# Reviewing edits to a minibinder against a hydrogenase maturation protease

The target is a hydrogenase maturation protease from the TACK group of archaea, or possibly one domain of it. Its binding site spans helices and loops, and mixes hydrophobic side chains with acidic ones.

Target sequence: MSNILVVFLGNSIYRDDRIGLIVGNKLRDKLTSLGYNVMVLEETGYELIDVLAGWSKVVIVDSIKTGRHEVGDVFQVNLNEFDVYKRASPHYTGLPETLELLYSLDLNPPKEIYLIGIEVLDPYTISDEVTPELASKIDSITDKVYKLILNILGRSSISG

Starting binder, 91 residues: SLSFEEKVKALTEIASKTFPADGTVNEEKYKELEKVFVEVGLSEEQGKRYAKVLQKAHDHFMRVDGGSPNAKEELRNLFEIVVRAILKVSQ

Predicted complex (target, then binder):
Amino acid sequence: MSNILVVFLGNSIYRDDRIGLIVGNKLRDKLTSLGYNVMVLEETGYELIDVLAGWSKVVIVDSIKTGRHEVGDVFQVNLNEFDVYKRASPHYTGLPETLELLYSLDLNPPKEIYLIGIEVLDPYTISDEVTPELASKIDSITDKVYKLILNILGRSSISG
Amino acid sequence: SLSFEEKVKALTEIASKTFPADGTVNEEKYKELEKVFVEVGLSEEQGKRYAKVLQKAHDHFMRVDGGSPNAKEELRNLFEIVVRAILKVSQ
């Protein structure tokens, strides 16, 4: 078993901000069968210290609203860009500050952290459903996320 | 012997008494904290190391969040998170 963690983050209160939970639940078994450790969490902030400590590589998947991608696009994001766009969310605690603390504590922090963003339309409205535009794309989003995870982790998708 | 959750509770409680939300350090409780790490199964060297880790977390919290109206509860939550991480990586 590899010491690799794939974390899907989301919030089930805020409409499109739940997309990471949806995608994570759809991919959990498939990724686990490949030997990856998978967590699907609504947590942000300091709680990630416990989650991330001890893993050598971590892939974090979350929603993002940049306005610069089509809704449903899936792309790798650097830490500063992720932080800029996520600070619009009222429930977001700064990821750079959390990582700074994690590394300063030297509790076997990951050597590699990768961020995958899913472009969404409305992560701010309180709703138990994603926007219709995002809903129509869930299967394609799930496939794009899966393929990007495998690409980041250096594993080819040999399904046929 | 203590369960994982009992170890978490014991260490979190003594950490909170050692490093209160007013930013001070209780030196008598600091010695006790090191002892509690040993009582839950860590070495003396680990106990000294991880007491310093909790002090670093305290220093960070006081710098960043020390003025919060809920600082006492927030700091206790941070200590629990750090204690869980310590116990996970100390195997």

All structures and binding effects described here come from computation rather than experiment.

The starting binder meets the target through helices 3 and 4. Its His60, Asp65, Leu78 and Ile81 gather around target Tyr46, while its Tyr50, Val53, Val82, Ile86 and Val89 cover the patch formed by target Leu105 and Leu107. Each step edits the current lead, meaning the best design so far, and is compared with it. Edited residues always belong to the binder.

## Step 1: Leu78 to Ser, Ile86 to Thr

This pair ranks far worse, and the starting design remains the current lead. In that design, Leu78 rests against target Tyr46 and Ile86 against target Leu107. The variant has no reliable bound pose, so its contacts are unknown. Smaller, polar side chains probably cover these hydrophobic spots poorly.

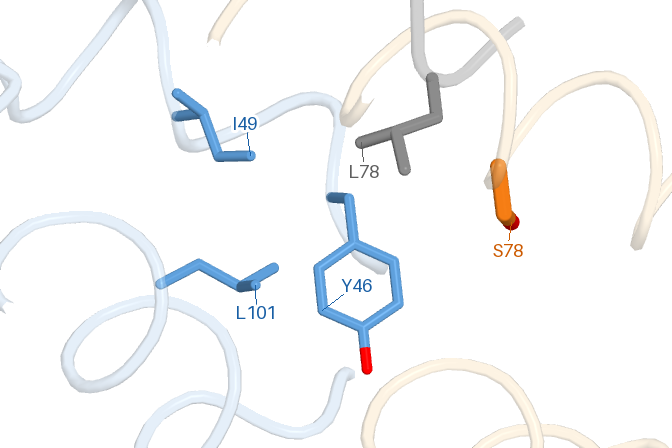
Leu78 to Ser near target Tyr46, Ile49 and Leu101, with the old side chain gray, the new one orange and target residues blue. In every panel, a dashed line is a polar contact in that particular model; only those that persist from model to model count as bonds in the text.

## Step 2: Val53 to Thr, Val82 to Asn, Lys88 to Arg, Val89 to Ala

Computed binding goes down sharply, and the edits are dropped. The valines normally share the work of covering target Leu105 and Leu107, while Lys88 hydrogen-bonds to the backbone of target Asp50 and Ala53. The variant cannot be placed with confidence. Loss of hydrophobic surface is a plausible cause, though no edit is tested alone.

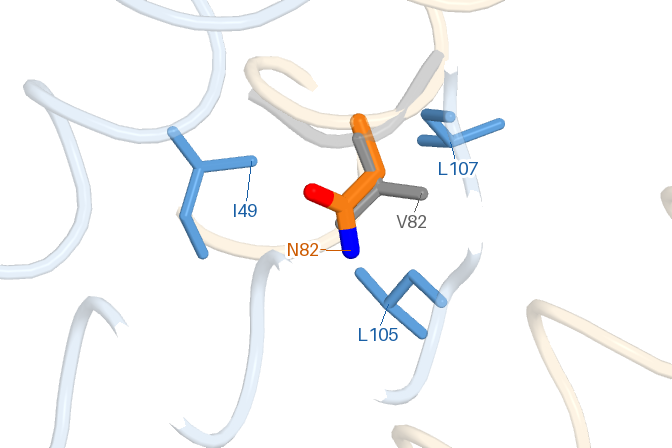
Val82 to Asn, overlaid on the current lead's pose, near target Ile49, Leu105 and Leu107.

## Step 3: Arg49 to Asp, Lys56 to Arg, Asp65 to Asn, Ile86 to Pro

The variant ranks far worse and is set aside, with no dependable pose. In the current lead, Arg49 forms a salt bridge with target Asp106, Lys56 grazes target Ser104 and Leu105, and Asp65 hydrogen-bonds to target Tyr46. Aspartate at 49 could turn attraction into repulsion. Proline at 86 could distort helix 4 where it meets target Leu107.

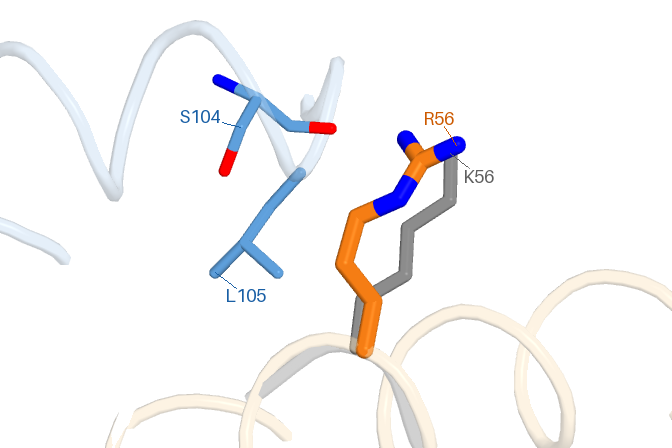
Lys56 to Arg, overlaid on the current lead's pose, beside target Ser104 and Leu105.

## Step 4: His60 to Phe, Val82 to Ala

These edits send computed binding far down, so neither is kept. His60 lies against target Tyr46 and Leu101 and hydrogen-bonds to the tyrosine. Phe60 cannot make that bond, but it keeps the packing and extends it to target Glu97 and Glu100.

Ala82 gives up the valine's contact with target Leu105 and only brushes Leu107. Binder Arg49 also loses its hydrogen bond to the backbone of target Asp106, and binder Val89 leaves target Ala53. These losses may outweigh the ring's wider reach.

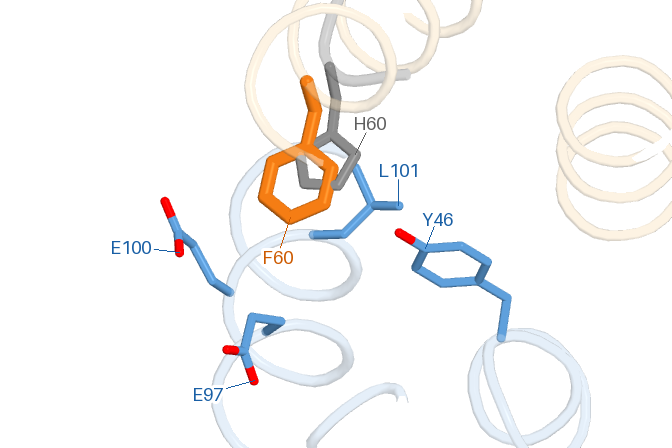
His60 to Phe among target Tyr46, Glu97, Glu100 and Leu101.

## Step 5: Ile81 to Tyr, Arg84 to Lys, Ile86 to Met, Lys88 to Leu

The result ranks far worse, and the current lead stands. Before the edits, Ile81 fits against target Tyr46, Glu47 and Ile49, Ile86 meets target Leu107, and Arg84 hardly reaches target Asp50. No trustworthy pose emerges afterward. Tyrosine may be too bulky at 81, and a leucine side chain cannot supply the hydrogen bonds of Lys88.

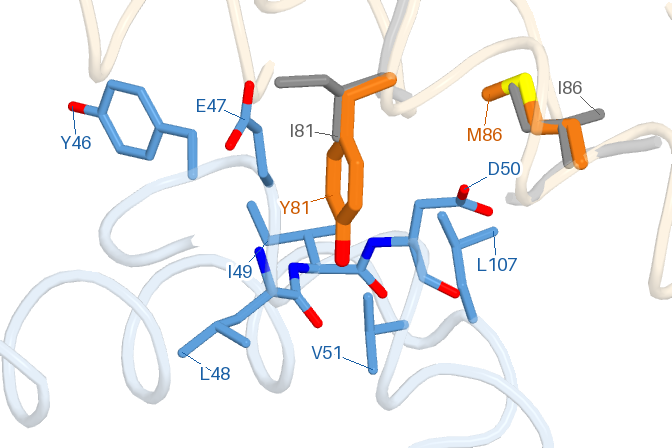
Ile81 to Tyr and Ile86 to Met, overlaid on the current lead's pose, with target Tyr46 through Val51 and Leu107.

## Step 6: Arg49 to Asn, Leu78 to Met, Ile81 to Met, Lys88 to Phe

Computed binding goes down, and the set is not carried forward. Both methionines stay on target Tyr46, although Met81 trades target Ile49 for Asp50. Asn49 loses the arginine's links to target Asp106, and Phe88 rests on target Gly54 without the lysine's hydrogen bonds.

Elsewhere, binder Phe61 and Arg84 gain packing on target Tyr46 and Asp50, respectively. Binder His60 loses its hydrogen bond, and binder Val89 leaves target Ala53. The added packing apparently does not repay the lost polar contacts.

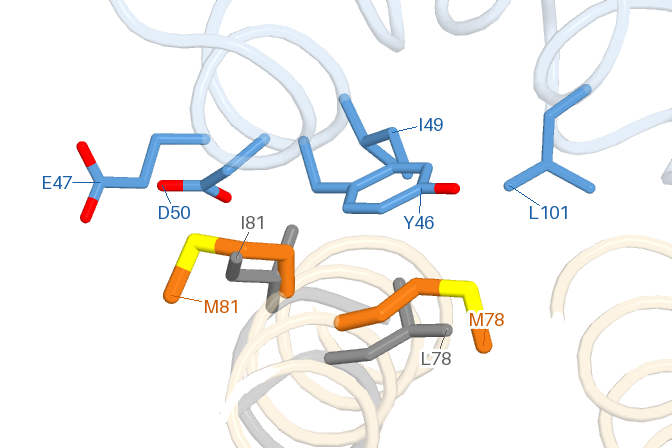
Ile81 to Met and Leu78 to Met with target Tyr46, Glu47, Ile49, Asp50 and Leu101.

## Step 7: Ala57 to Lys, Lys88 to Ala

This variant ranks far worse and is discarded. Its placement on the target is uncertain. Ala57 sits just within reach of target Leu101 and Leu105, where a long, charged lysine may fit poorly. Alanine at 88 also removes the amino group that bonds to the target backbone.

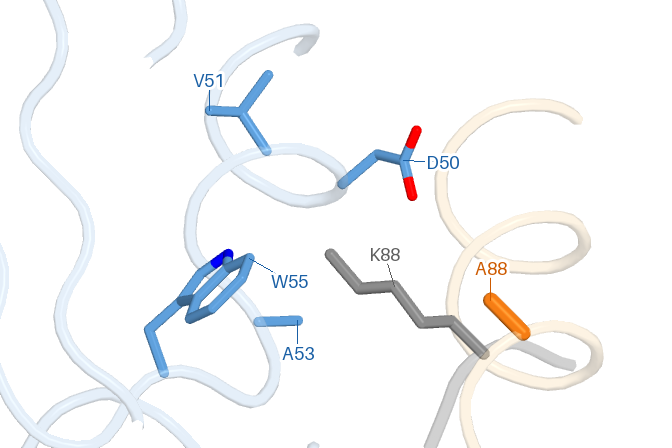
Lys88 to Ala, overlaid on the current lead's pose, near target Asp50, Val51, Ala53 and Trp55.

## Step 8: Gly47 to Ala, Ala85 to Val

Computed binding goes up, and this design becomes the current lead. Ala85 only skims target Ile49, Asp50, Ala53 and Leu107, whereas Val85 packs against Asp50 and Leu107, plausibly filling spare room. Position 47 has no steady target contact before or after, but alanine may stabilize helix 3. Either edit could supply the gain.

Other contacts shift too. Binder His60 gains target Glu97, binder Phe61 meets target Tyr46, and binder Asn77 hydrogen-bonds to target Glu47. The binder loses the Arg49 salt bridge, the His60 hydrogen bond and the Lys88 bond to the backbone of target Asp50, so these appear dispensable here.

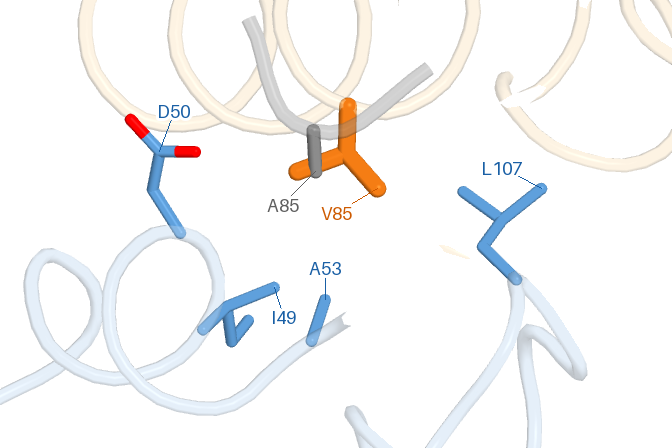
Ala85 to Val among target Ile49, Asp50, Ala53 and Leu107.

## Step 9: Arg49 to Lys, Val64 to Ala, Val85 to Phe, Lys88 to Glu

The combination ranks far worse and is dropped, without a convincing pose. In the current lead, Arg49 only grazes target Asp106, Val64 leans on target Glu97, and Lys88 now forms a salt bridge with target Asp50. Glutamate at 88 would be expected to repel that aspartate, while phenylalanine may overfill the space Val85 occupies.

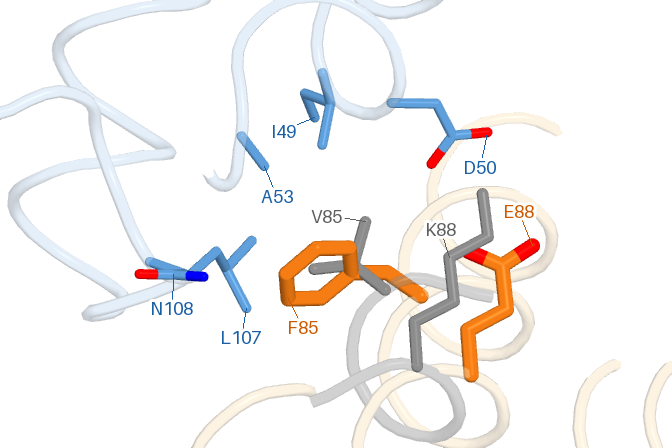
Val85 to Phe and Lys88 to Glu near target Ile49, Asp50, Ala53, Leu107 and Asn108.

## Step 10: Val53 to Ile, Ala57 to Trp, His60 to Thr, Ile86 to Val

Computed binding goes down steeply, leaving the current lead unchanged. The modelled complex is too uncertain to show new contacts. Tryptophan may crowd target Leu101 and Leu105, and threonine probably cannot span target Tyr46, Glu97 and Leu101 as His60 does. The milder edits at 53 and 86, both facing target Leu107, cannot be judged separately.

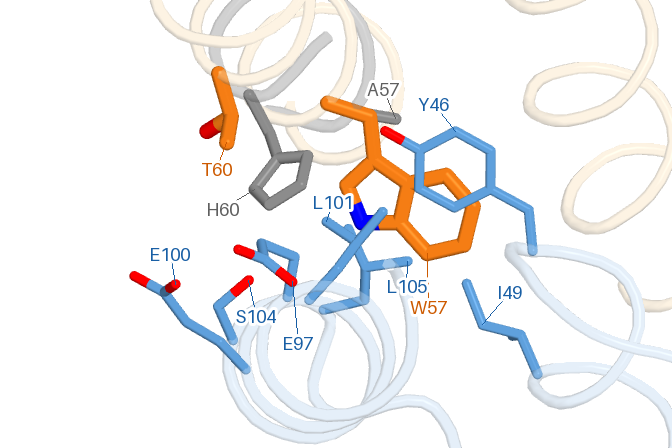
His60 to Thr and Ala57 to Trp, overlaid on the current lead's pose, with target residues including Tyr46, Glu97, Leu101 and Leu105.

## Step 11: Arg63 to Lys, Val64 to Asp, Asp65 to Glu, Ile81 to Met

This set ranks far worse and is not kept. Lys63 loses the arginine's salt bridge with target Glu100. Asp64 scarcely touches target Glu97, where valine packs, and like charges may repel there. Glu65 keeps the hydrogen bond to target Tyr46 and adds packing, while Met81 retains the isoleucine's partners.

Binder His60 comes away from target Tyr46 and Glu97, and binder Asn77 loses its hydrogen bond. New packing by binder Arg84 on target Asp50 and binder Val89 on target Asn108 apparently does not compensate.

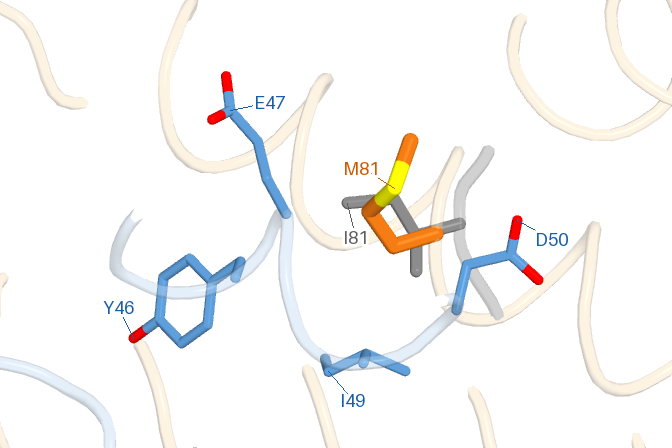
Ile81 to Met beside target Tyr46, Glu47, Ile49 and Asp50.

## Step 12: Phe61 to Trp, Val64 to Ala, Val85 to Phe, Val89 to Leu

Computed binding goes far down, and the edits are discarded. They enlarge Phe61, which meets target Tyr46, along with Val85 and Val89, which meet target Leu107. They also trim the side chain resting on target Glu97. No reliable pose results. Crowding is a reasonable guess, since step 9 also carries Phe85, but both steps share Ala64 as well.

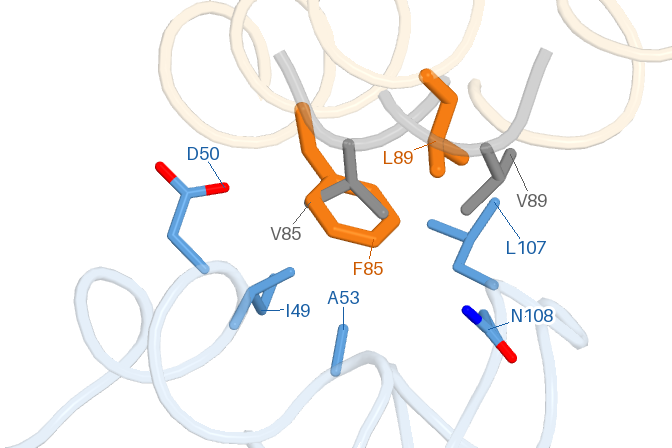
Val85 to Phe and Val89 to Leu near target Ile49, Asp50, Ala53, Leu107 and Asn108.

## Step 13: Gln46 to Glu, His60 to Phe

The pair ranks worse, so the current lead holds. Phe60 keeps the histidine's packing partners and adds target Glu100, but binder Phe61 loses target Tyr46. Binder position 46 makes no lasting target contact in either form. The lost packing or the extra negative charge near an acidic site might matter, but the contacts do not settle it.

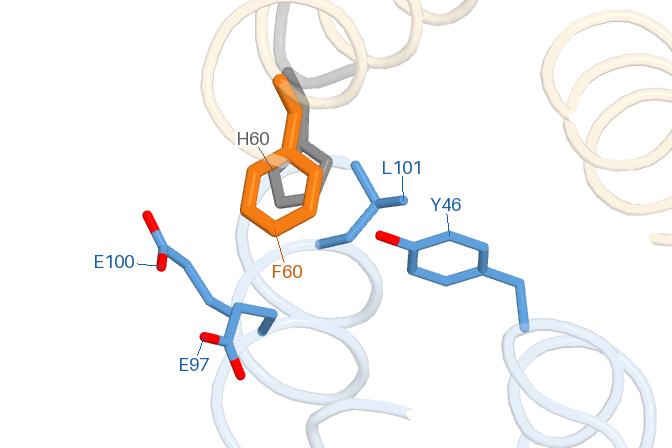
His60 to Phe beside target Tyr46, Glu97, Glu100 and Leu101.

## Step 14: His60 to Phe, Ser68 to Ala, Phe79 to Tyr, Val83 to Ile

The variant ranks better, and all four edits pass into the current lead. Phe60 again covers target Tyr46, Glu97, Glu100 and Leu101, and this time binder Phe61 keeps its contact. Loop position 68 and helix 4 positions 79 and 83 have no steady target contact before or after, so any effect may run through the binder's own fold. Phe60 has the same partners in steps 4 and 13, so its contacts alone do not explain the gain.

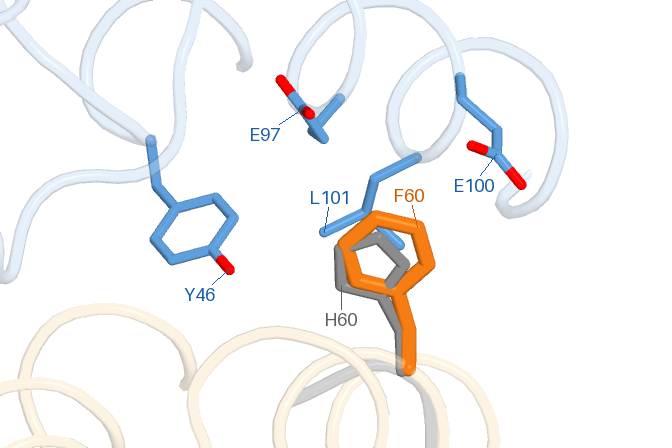
His60 to Phe with target Tyr46, Glu97, Glu100 and Leu101.

## Step 15: Asp65 to Ala, Asn70 to Asp, Asn77 to Gln, Val85 to Asn

Computed binding goes down by a wide margin, and the set is dropped. Ala65 loses the aspartate's hydrogen bonds to target Tyr46 and Thr93, and Gln77 loses the bond to target Glu47. Loop position 70 has no steady contact either way.

Asn85 hydrogen-bonds to target Asp50 and still meets Leu107, but it gives up the valine's packing on target Ile49, Asp50 and Ala53. Although binder Ile81 gains target Asp50, binder Tyr50 and Val53 leave target Leu107, and binder Arg49 loses its bond to the target backbone. The pattern suggests a broadly loosened interface.

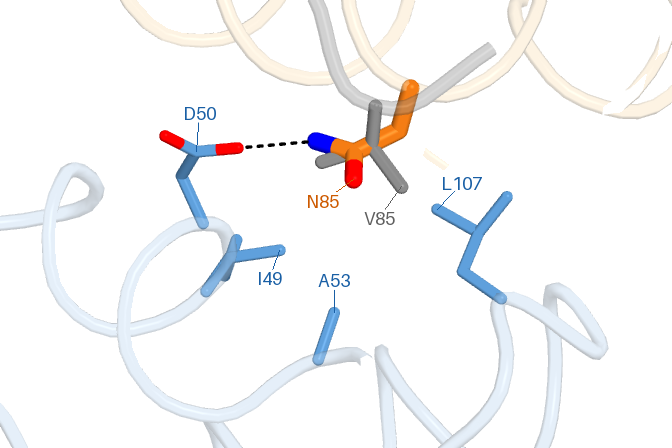
Val85 to Asn among target Ile49, Asp50, Ala53 and Leu107.

## Step 16: Asn70 to Val, Asn77 to Thr, Ile81 to Glu, Val82 to Phe

This variant ranks far worse and is set aside, with no credible pose. Glutamate would put a charge where Ile81 packs on target Tyr46, Glu47 and Ile49. Phenylalanine may be too large for the place Val82 holds against target Leu105, and Thr77 may not reach target Glu47 as asparagine does. Asn70 has no steady contact to lose.

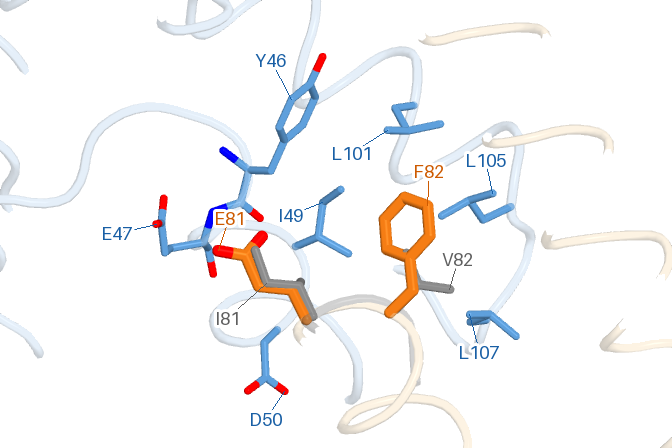
Ile81 to Glu and Val82 to Phe, overlaid on the current lead's pose, with target residues including Tyr46, Glu47, Ile49 and Leu105.

## The resulting design

The best design comes from step 14. It carries Gly47 to Ala, His60 to Phe, Ser68 to Ala, Phe79 to Tyr, Val83 to Ile and Ala85 to Val. It ranks far better than the start, and its interface is predicted with confidence.

Final sequence: SLSFEEKVKALTEIASKTFPADGTVNEEKYKELEKVFVEVGLSEEQAKRYAKVLQKAHDFFMRVDGGAPNAKEELRNLYEIVIRVILKVSQ

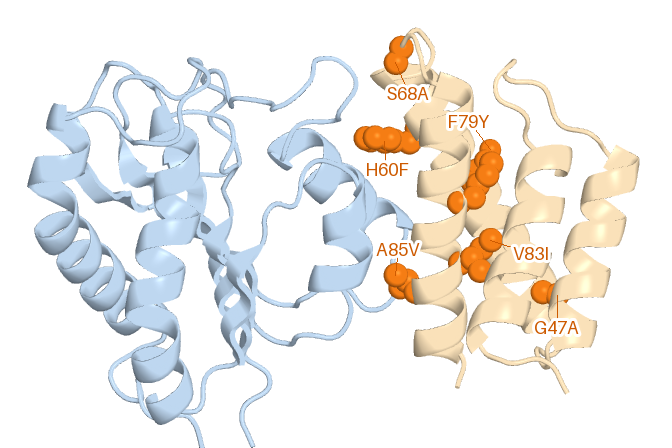
The whole final complex, with the target pale blue, the binder pale orange and side chains that differ from the start as orange spheres.

## What this target wants from a binder

The predictions favor closely fitted hydrophobic cover over two patches. Binder Phe60, Phe61, Leu78 and Ile81 surround target Tyr46, with Phe60 and Leu78 also reaching target Leu101. Binder Tyr50, Val53, Val82, Val85, Ile86 and Val89 cover the patch at target Leu105 and Leu107. Medium-sized aliphatic side chains appear to suit helix 4, including valine at 85. Every lead has a ring at 60, though phenylalanine there ranks better in only one of three combinations.

Around these patches, the favored design keeps polar partners: binder Arg49 with the backbone of target Asp106, binder Arg63 with target Glu100, binder Asp65 with target Tyr46 and Thr93, binder Asn77 with target Glu47, and binder Lys88 with target Asp50.

The predictions disfavor sets that make the hydrophobic contacts smaller or polar, put large aromatics at binder positions 57, 81, 82 or 85, place acids at 49, 64, 81 or 88, or introduce proline into helix 4. Every step combines edits, so these preferences are inferences from groups of changes.